Client: My target is a putative DNA-binding protein from Pseudomonadota: MSTAFESIKRGLQEAIEHAEGHSPPGTRIHRPRPVDVKALRAKVGMTQEQFAARFGFSTATLRHWERGDRTPHGPALVLLNVIERNPTAVIEALSA

My starting nanobody, numbered sequentially along the chain, is: EVQLVESGGGLVQPGRSLTLSCAASGFISEIIVMTWYRQAPGKQRELVAFIIHRLMLYADSVKGRFTISRDNAKNSIYLQMNSLRPEDTALYYCAAFIEIPGSGGEYYFHWGQGTQVTVSS

Computed backbone of the complex, before any changes:
Amino acid sequence: MSTAFESIKRGLQEAIEHAEGHSPPGTRIHRPRPVDVKALRAKVGMTQEQFAARFGFSTATLRHWERGDRTPHGPALVLLNVIERNPTAVIEALSA
Amino acid sequence: EVQLVESGGGLVQPGRSLTLSCAASGFISEIIVMTWYRQAPGKQRELVAFIIHRLMLYADSVKGRFTISRDNAKNSIYLQMNSLRPEDTALYYCAAFIEIPGSGGEYYFHWGQGTQVTVSS
């Protein structure tokens, strides 16, 4: 298994389990914590266009998130939580 | 209420292909994350592939041979397995985090029953 793949797997597990403590498989999982998208993008040193293209978001949606017009939810929120925990691993996995 | 059902497993020769399907049924608002795991006899269950949003990720042991895909209209995911090897022999499970209507945005983790893939050499 690649180091990047294992890091992303771990980040996903943590993002889901963090919601109100640990849960056994097959139980209710609370929604992941909100992500400050602008701060995350600044941390990885990308423009809005670069960030959107790299992680599969639309640039329009990313701008709404950063302005506060919309809040990330569903699959996008989970992905943002995973990126936040280990952005280098996610970038490496997408480049491989 | 919500069920994941795998299908498409079987006995195949090395070098051949199989397509696994995983269908989600029940009242579902959204499927948040979908994954494929496998467990060979006497081994720990391992994550094979998953989809988060548009991100598709694969374990090194299957990268370039397996392809995960999704059909949102059917609430289904697929695992296309090419160039199968004896070491791919395992019980393959799908698992998902699912949002249910009226849940207030809470996610529920579900497993399927598994489908057996046997690659005979």

Consultant: The structures and binding effects here are all computed, and only experiments could confirm them.

Client: Would a mutant with L57A and H110Y bind less well than the starting design?

Consultant: No, it is predicted to bind better, and becomes the working design. In CDR3, H110 has no stable contact, whereas Y110 lies against target P25 and G26. In CDR2, A57 keeps target F5 but gives up I8, which binder L55 picks up along with target V90. Either edit could supply the gain.

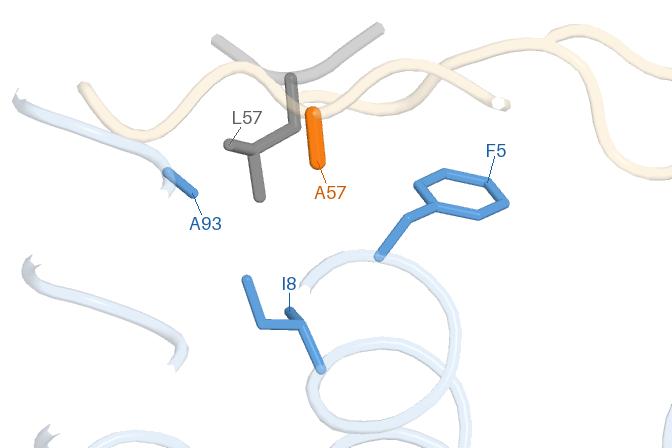
L57A beside target F5, I8 and A93, with the old side chain gray, the new one orange and target residues blue. Only one of the repeated predictions is pictured each time, with dashes for its possible hydrogen bonds; some don't hold up in repeat predictions, and the text doesn't count them.

Client: Suppose I introduce L55Y and E106A. Is binding predicted to drop?

Consultant: Yes, sharply, and no reliable bound arrangement emerges. In the working design, L55 sits among target I8, L79, V90 and L94, while E106 forms a salt bridge with target R28. Tyrosine may crowd that hydrophobic patch, and alanine cannot pair with a charge.

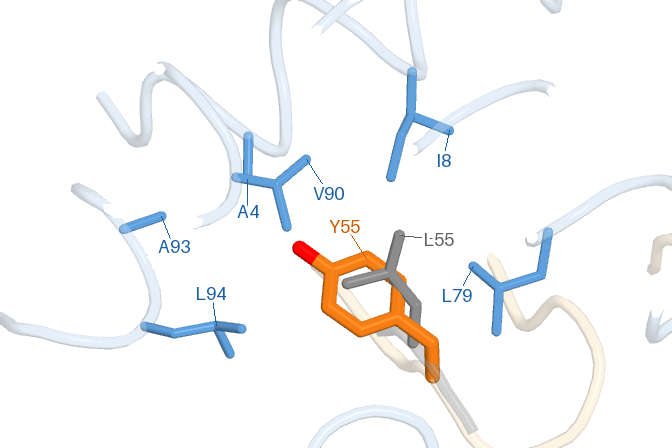
L55Y with target I8, L79, V90 and L94.

Client: How do Y107A and F109E alter recognition of the target?

Consultant: Predicted recognition worsens greatly. Both original CDR3 residues make backbone hydrogen bonds, Y107 with target I29 and F109 with target G26 and T27. Their replacements only graze the surface, and neighbouring Y110 loses its contacts too. The aromatic side chains may help hold this stretch along the target's strand.

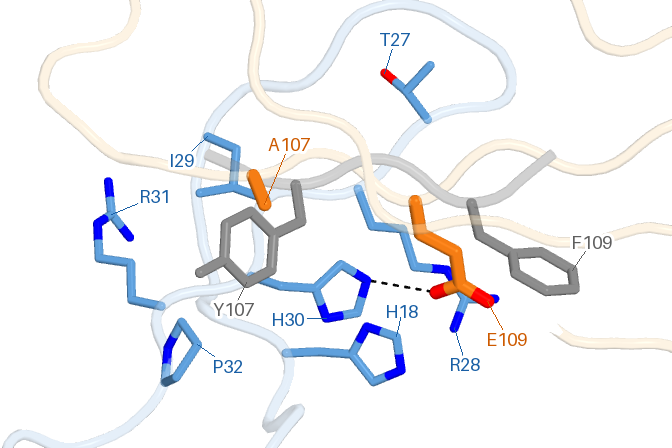
Y107A and F109E with target H18 and T27 through P32.

Client: Would ordering I52L with Y107N give me a better binder?

Consultant: No, the prediction is a worse one. N107 keeps the backbone bond to target I29, but loses tyrosine's packing against R31, P32 and V78 and its hydrogen bond to G74. In CDR2, L52 trades target L12 for P75. Losing the ring is a plausible cause, though both edits may contribute.

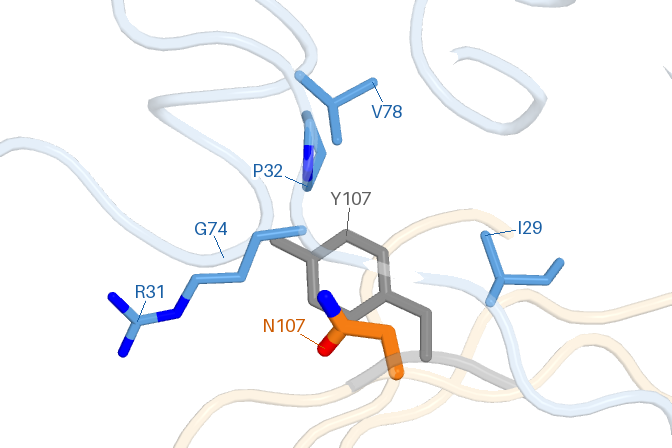
Y107N with target I29, R31, P32, G74 and V78.

Client: How does a mutant with A59L and F97I compare with the working design?

Consultant: It probably outperforms it, so both edits carry forward. In CDR2, L59 meets target F5 as alanine does, perhaps covering the ring more fully. In CDR3, I97 keeps target I16 while shedding H18 and I29 in this model. The contacts don't settle which edit helps.

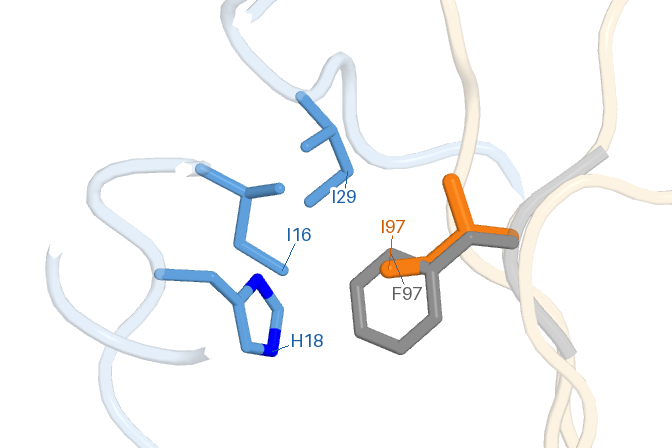
F97I with target I16, H18 and I29.

Client: Would L59Y be a step backward?

Consultant: No, the prediction is more like standing still, and L59 stays. Both side chains rest against target F5, so the ring seems to be tolerated without finding another partner.

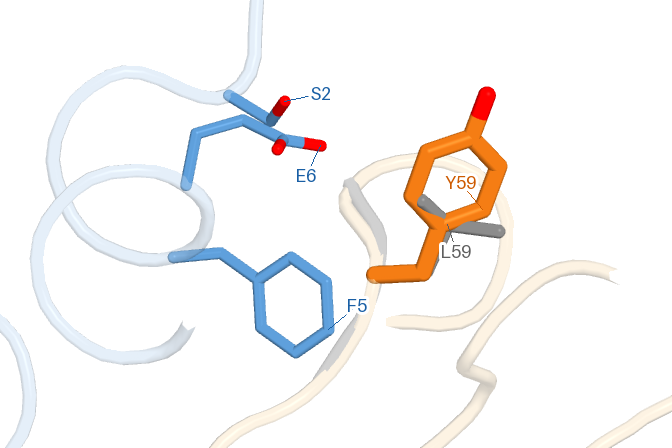
L59Y with target S2, F5 and E6.

Client: Would the mutant with A57G and Y107V bind less well?

Consultant: Yes, it is predicted to bind far less well, with no convincing placement on the target. Glycine removes the methyl group at a position touching target F5 and may loosen CDR2. Valine probably cannot span target I29, R31 and P32 as tyrosine does.

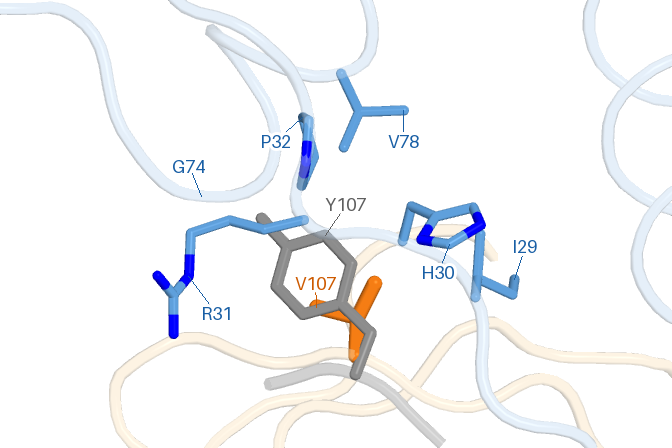
Y107V with target I29, R31, P32 and G74.

Client: Assume H53D and Y108P go in. Is binding expected to fall?

Consultant: Yes, it is expected to fall. In CDR2, D53 loses histidine's hydrogen bond to the target's G56 backbone and its contact with target F57. P108 gives up tyrosine's packing against target G26 and R28. A charge may suit the nonpolar surroundings of position 53 poorly, and proline may distort CDR3.

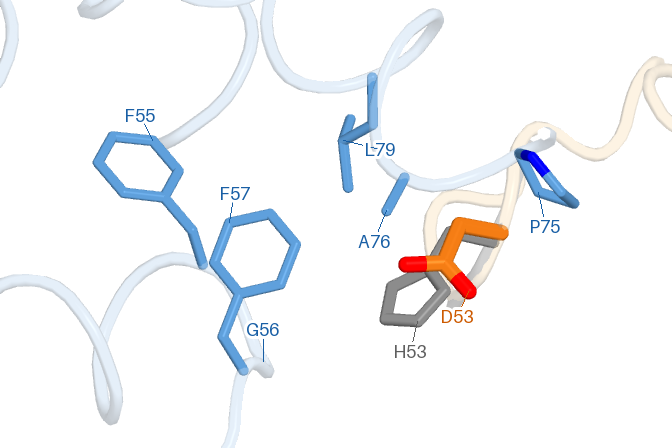
H53D with target G56, F57, P75 and L79.

Client: What do F50Y and H53V do to recognition?

Consultant: It becomes much worse in the model. In CDR2, Y50 gains hydrogen bonds to the backbone of target F5 and K9 but loses L12. V53 lacks histidine's bond to target G56 and its contact with F57. New hydrogen bonds need not mean a net gain, since burying a hydroxyl also costs its bonds to water.

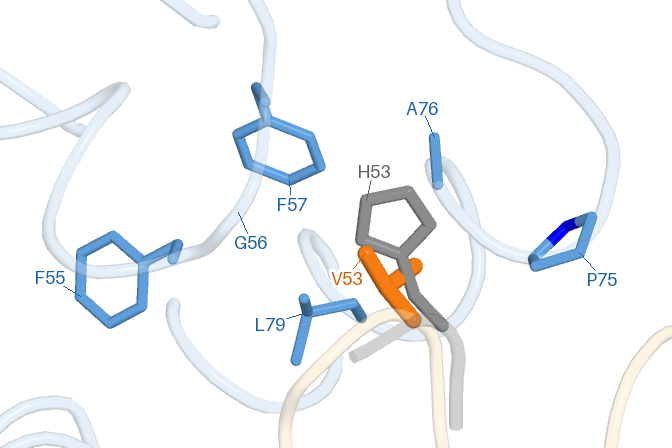
H53V with target G56, F57, P75 and L79.

Client: Would ordering Y107W get me a better binder than I have now?

Consultant: Yes, a better one by prediction, and W107 joins the working design. It keeps the backbone bond to target I29 and the packing against I29, R31 and P32. Tyrosine's hydrogen bond to target G74 gives way to packing against G74 and V78, suggesting that a broader ring is worth more here than the hydroxyl.

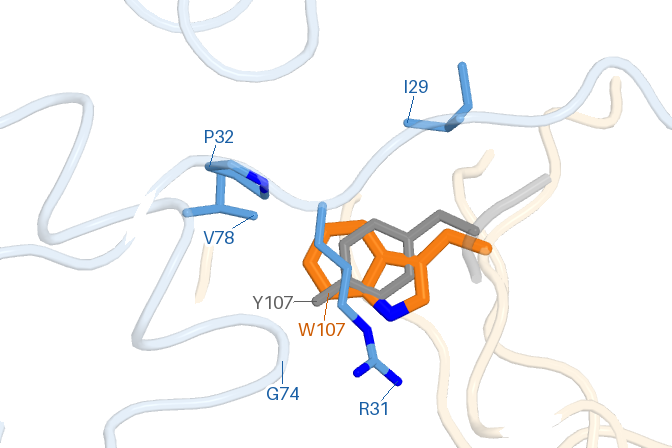
Y107W with target I29, R31, P32, G74 and V78.

Client: How does L55W measure up against that design?

Consultant: It probably underperforms by a wide margin. W55 keeps target I8 and L79, but exchanges V90 and L94 for target F5 and F55. Framework contacts shift too, with binder R45 losing its hydrogen bond to target G21. The ring may be too bulky for leucine's place, nudging the whole binder.

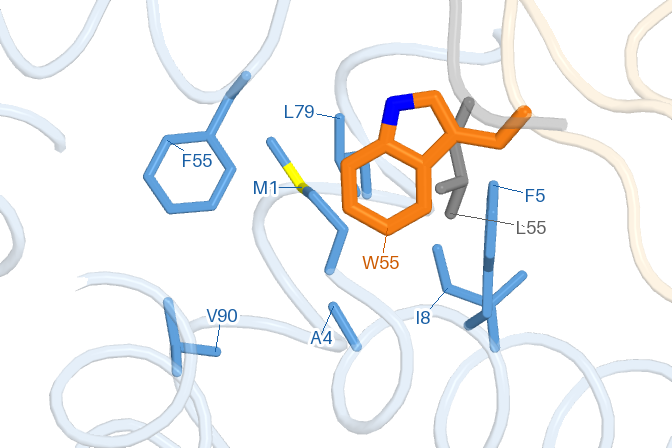
L55W with target F5, I8, F55, L79 and V90.

Client: Would I32V with W107V set the binder back?

Consultant: Yes, predicted binding worsens greatly. In CDR1, V32 retains target G74 and P75 and adds V78. V107 holds on to target I29 alone, losing R31, P32, G74 and V78, which makes it the likelier cause.

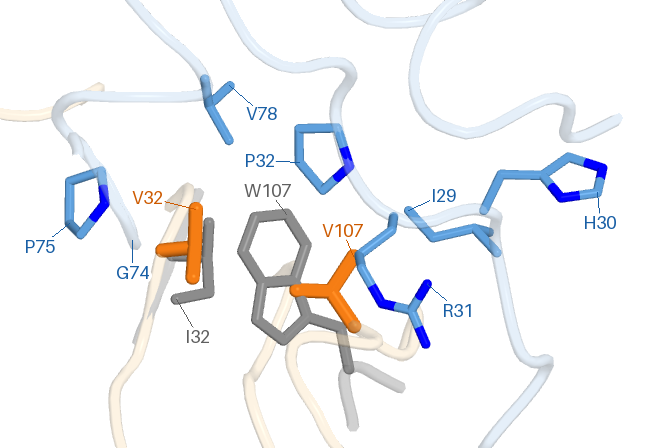
I32V and W107V with target I29, R31, P32, G74, P75 and V78.

Client: Would I32L with W107A bind less well than the working design?

Consultant: Yes, far less well, according to the prediction. L32 touches the same target residues as isoleucine, while A107 retains only the backbone bond to target I29. That bond seems insufficient without a large side chain packing beside it.

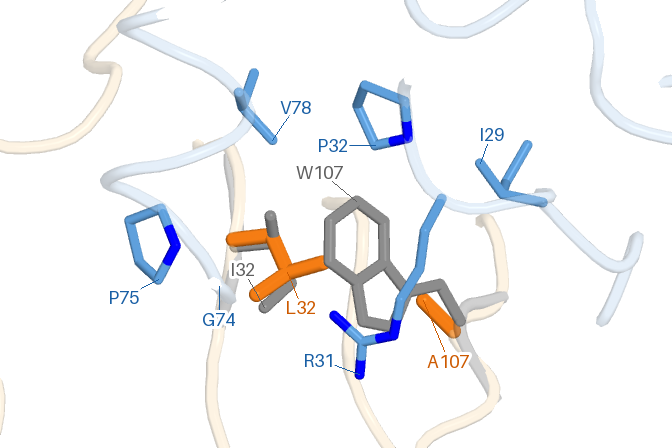
I32L and W107A with target I29, R31, P32, G74 and P75.

Client: If I make I32F and L55M, is binding predicted to drop?

Consultant: Yes, steeply. F32 still meets target G74 and P75, and M55 keeps target L79, V90 and L94 but loses I8. Binder F50 also loses target K9. These modest changes don't readily explain so large a fall.

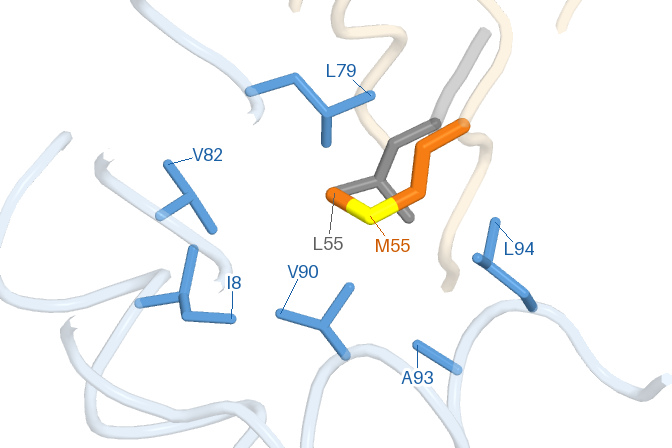
L55M with target I8, L79, V90 and L94.

Client: How do A57Y and W107Q change recognition?

Consultant: Modelled recognition deteriorates badly, leaving no trustworthy picture of the complex. Tyrosine may crowd target F5 where alanine fits, and flexible, polar glutamine probably cannot replace tryptophan's broad packing surface.

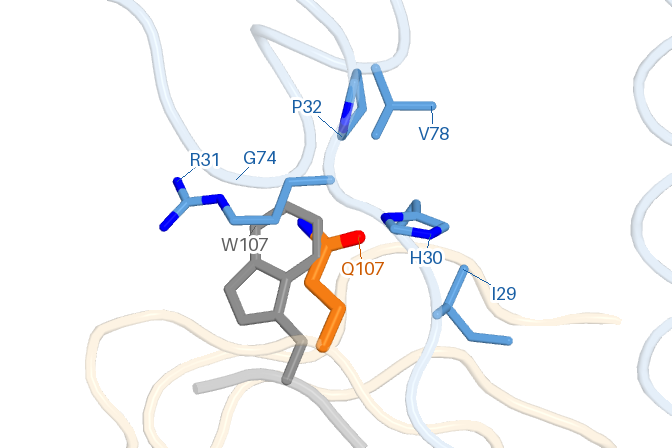
W107Q with target I29, R31, P32, G74 and V78.

Client: Would ordering R54K with Y108R improve on what I have?

Consultant: No, expect an equivalent binder, so neither edit is kept. In CDR2, K54 touches target G56 just as arginine does. R108 trades target R28 for T27 and adds a hydrogen bond to the G26 backbone, which may offset the lost ring.

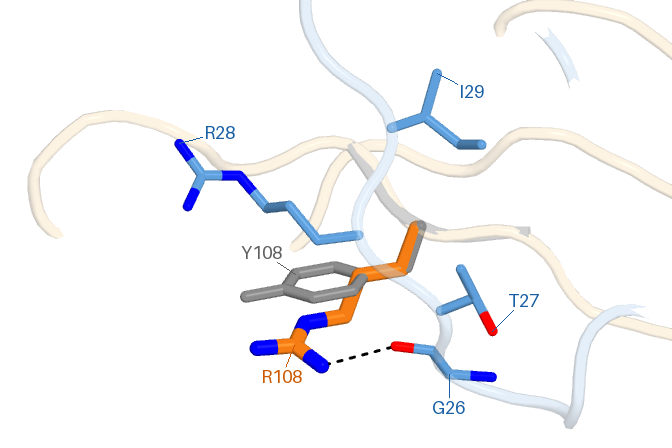
Y108R with target G26, T27, R28 and I29.

Client: How would you rate I52V with W107Y against the working design?

Consultant: It probably underperforms. V52 exchanges target L12 for P75, and binder L55 loses target I8. Y107 regains its hydrogen bond to target G74 but loses the packing against G74 and V78. That fits the earlier preference for tryptophan, though I52V may share the blame.

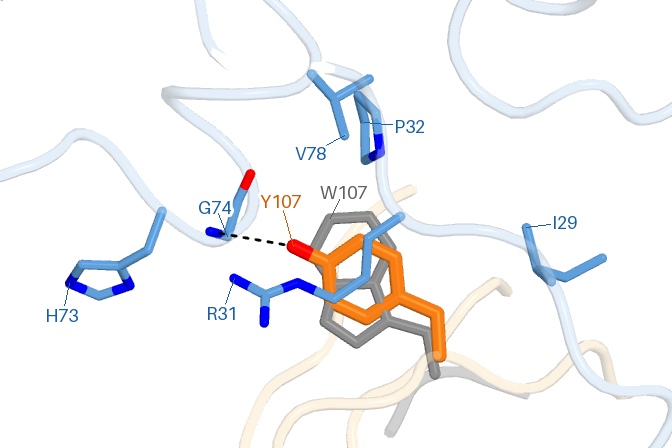
W107Y with target I29, R31, P32, G74 and V78.

Client: Which design comes out best overall?

Consultant: The one carrying L57A, A59L, F97I, Y107W and H110Y. It has a confidently modelled interface and is predicted to bind far better than the start: EVQLVESGGGLVQPGRSLTLSCAASGFISEIIVMTWYRQAPGKQRELVAFIIHRLMAYLDSVKGRFTISRDNAKNSIYLQMNSLRPEDTALYYCAAIIEIPGSGGEWYFYWGQGTQVTVSS

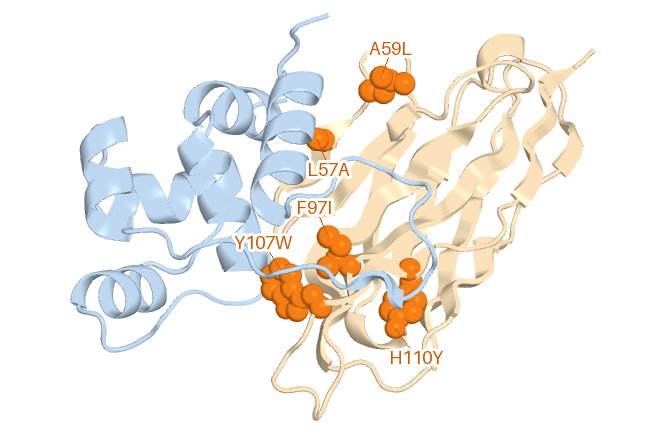
The whole final complex, with the target pale blue, the binder pale orange and side chains that differ from the start as orange spheres.

Client: What does this target want from a binder?

Consultant: The predictions favor a CDR3 whose backbone pairs with target G26, T27 and I29 through binder positions 107 and 109. Position 107 does best with a large aromatic, tryptophan ahead of tyrosine. F109 and Y110 add packing alongside, though their separate effects are unresolved.

Against the target's hydrophobic helices, they favor a closely fitted CDR2: leucine at 55, with F50 and I52 nearby and H53 bonding to the target's G56 backbone. Position 59 accepts leucine or tyrosine, and K54 with R108 is tolerated.

They argue against tryptophan at 55. From paired edits only, they also discourage tyrosine or methionine there, nonaromatic residues at 107, proline at 108, glutamate at 109, and replacing H53 with aspartate or valine.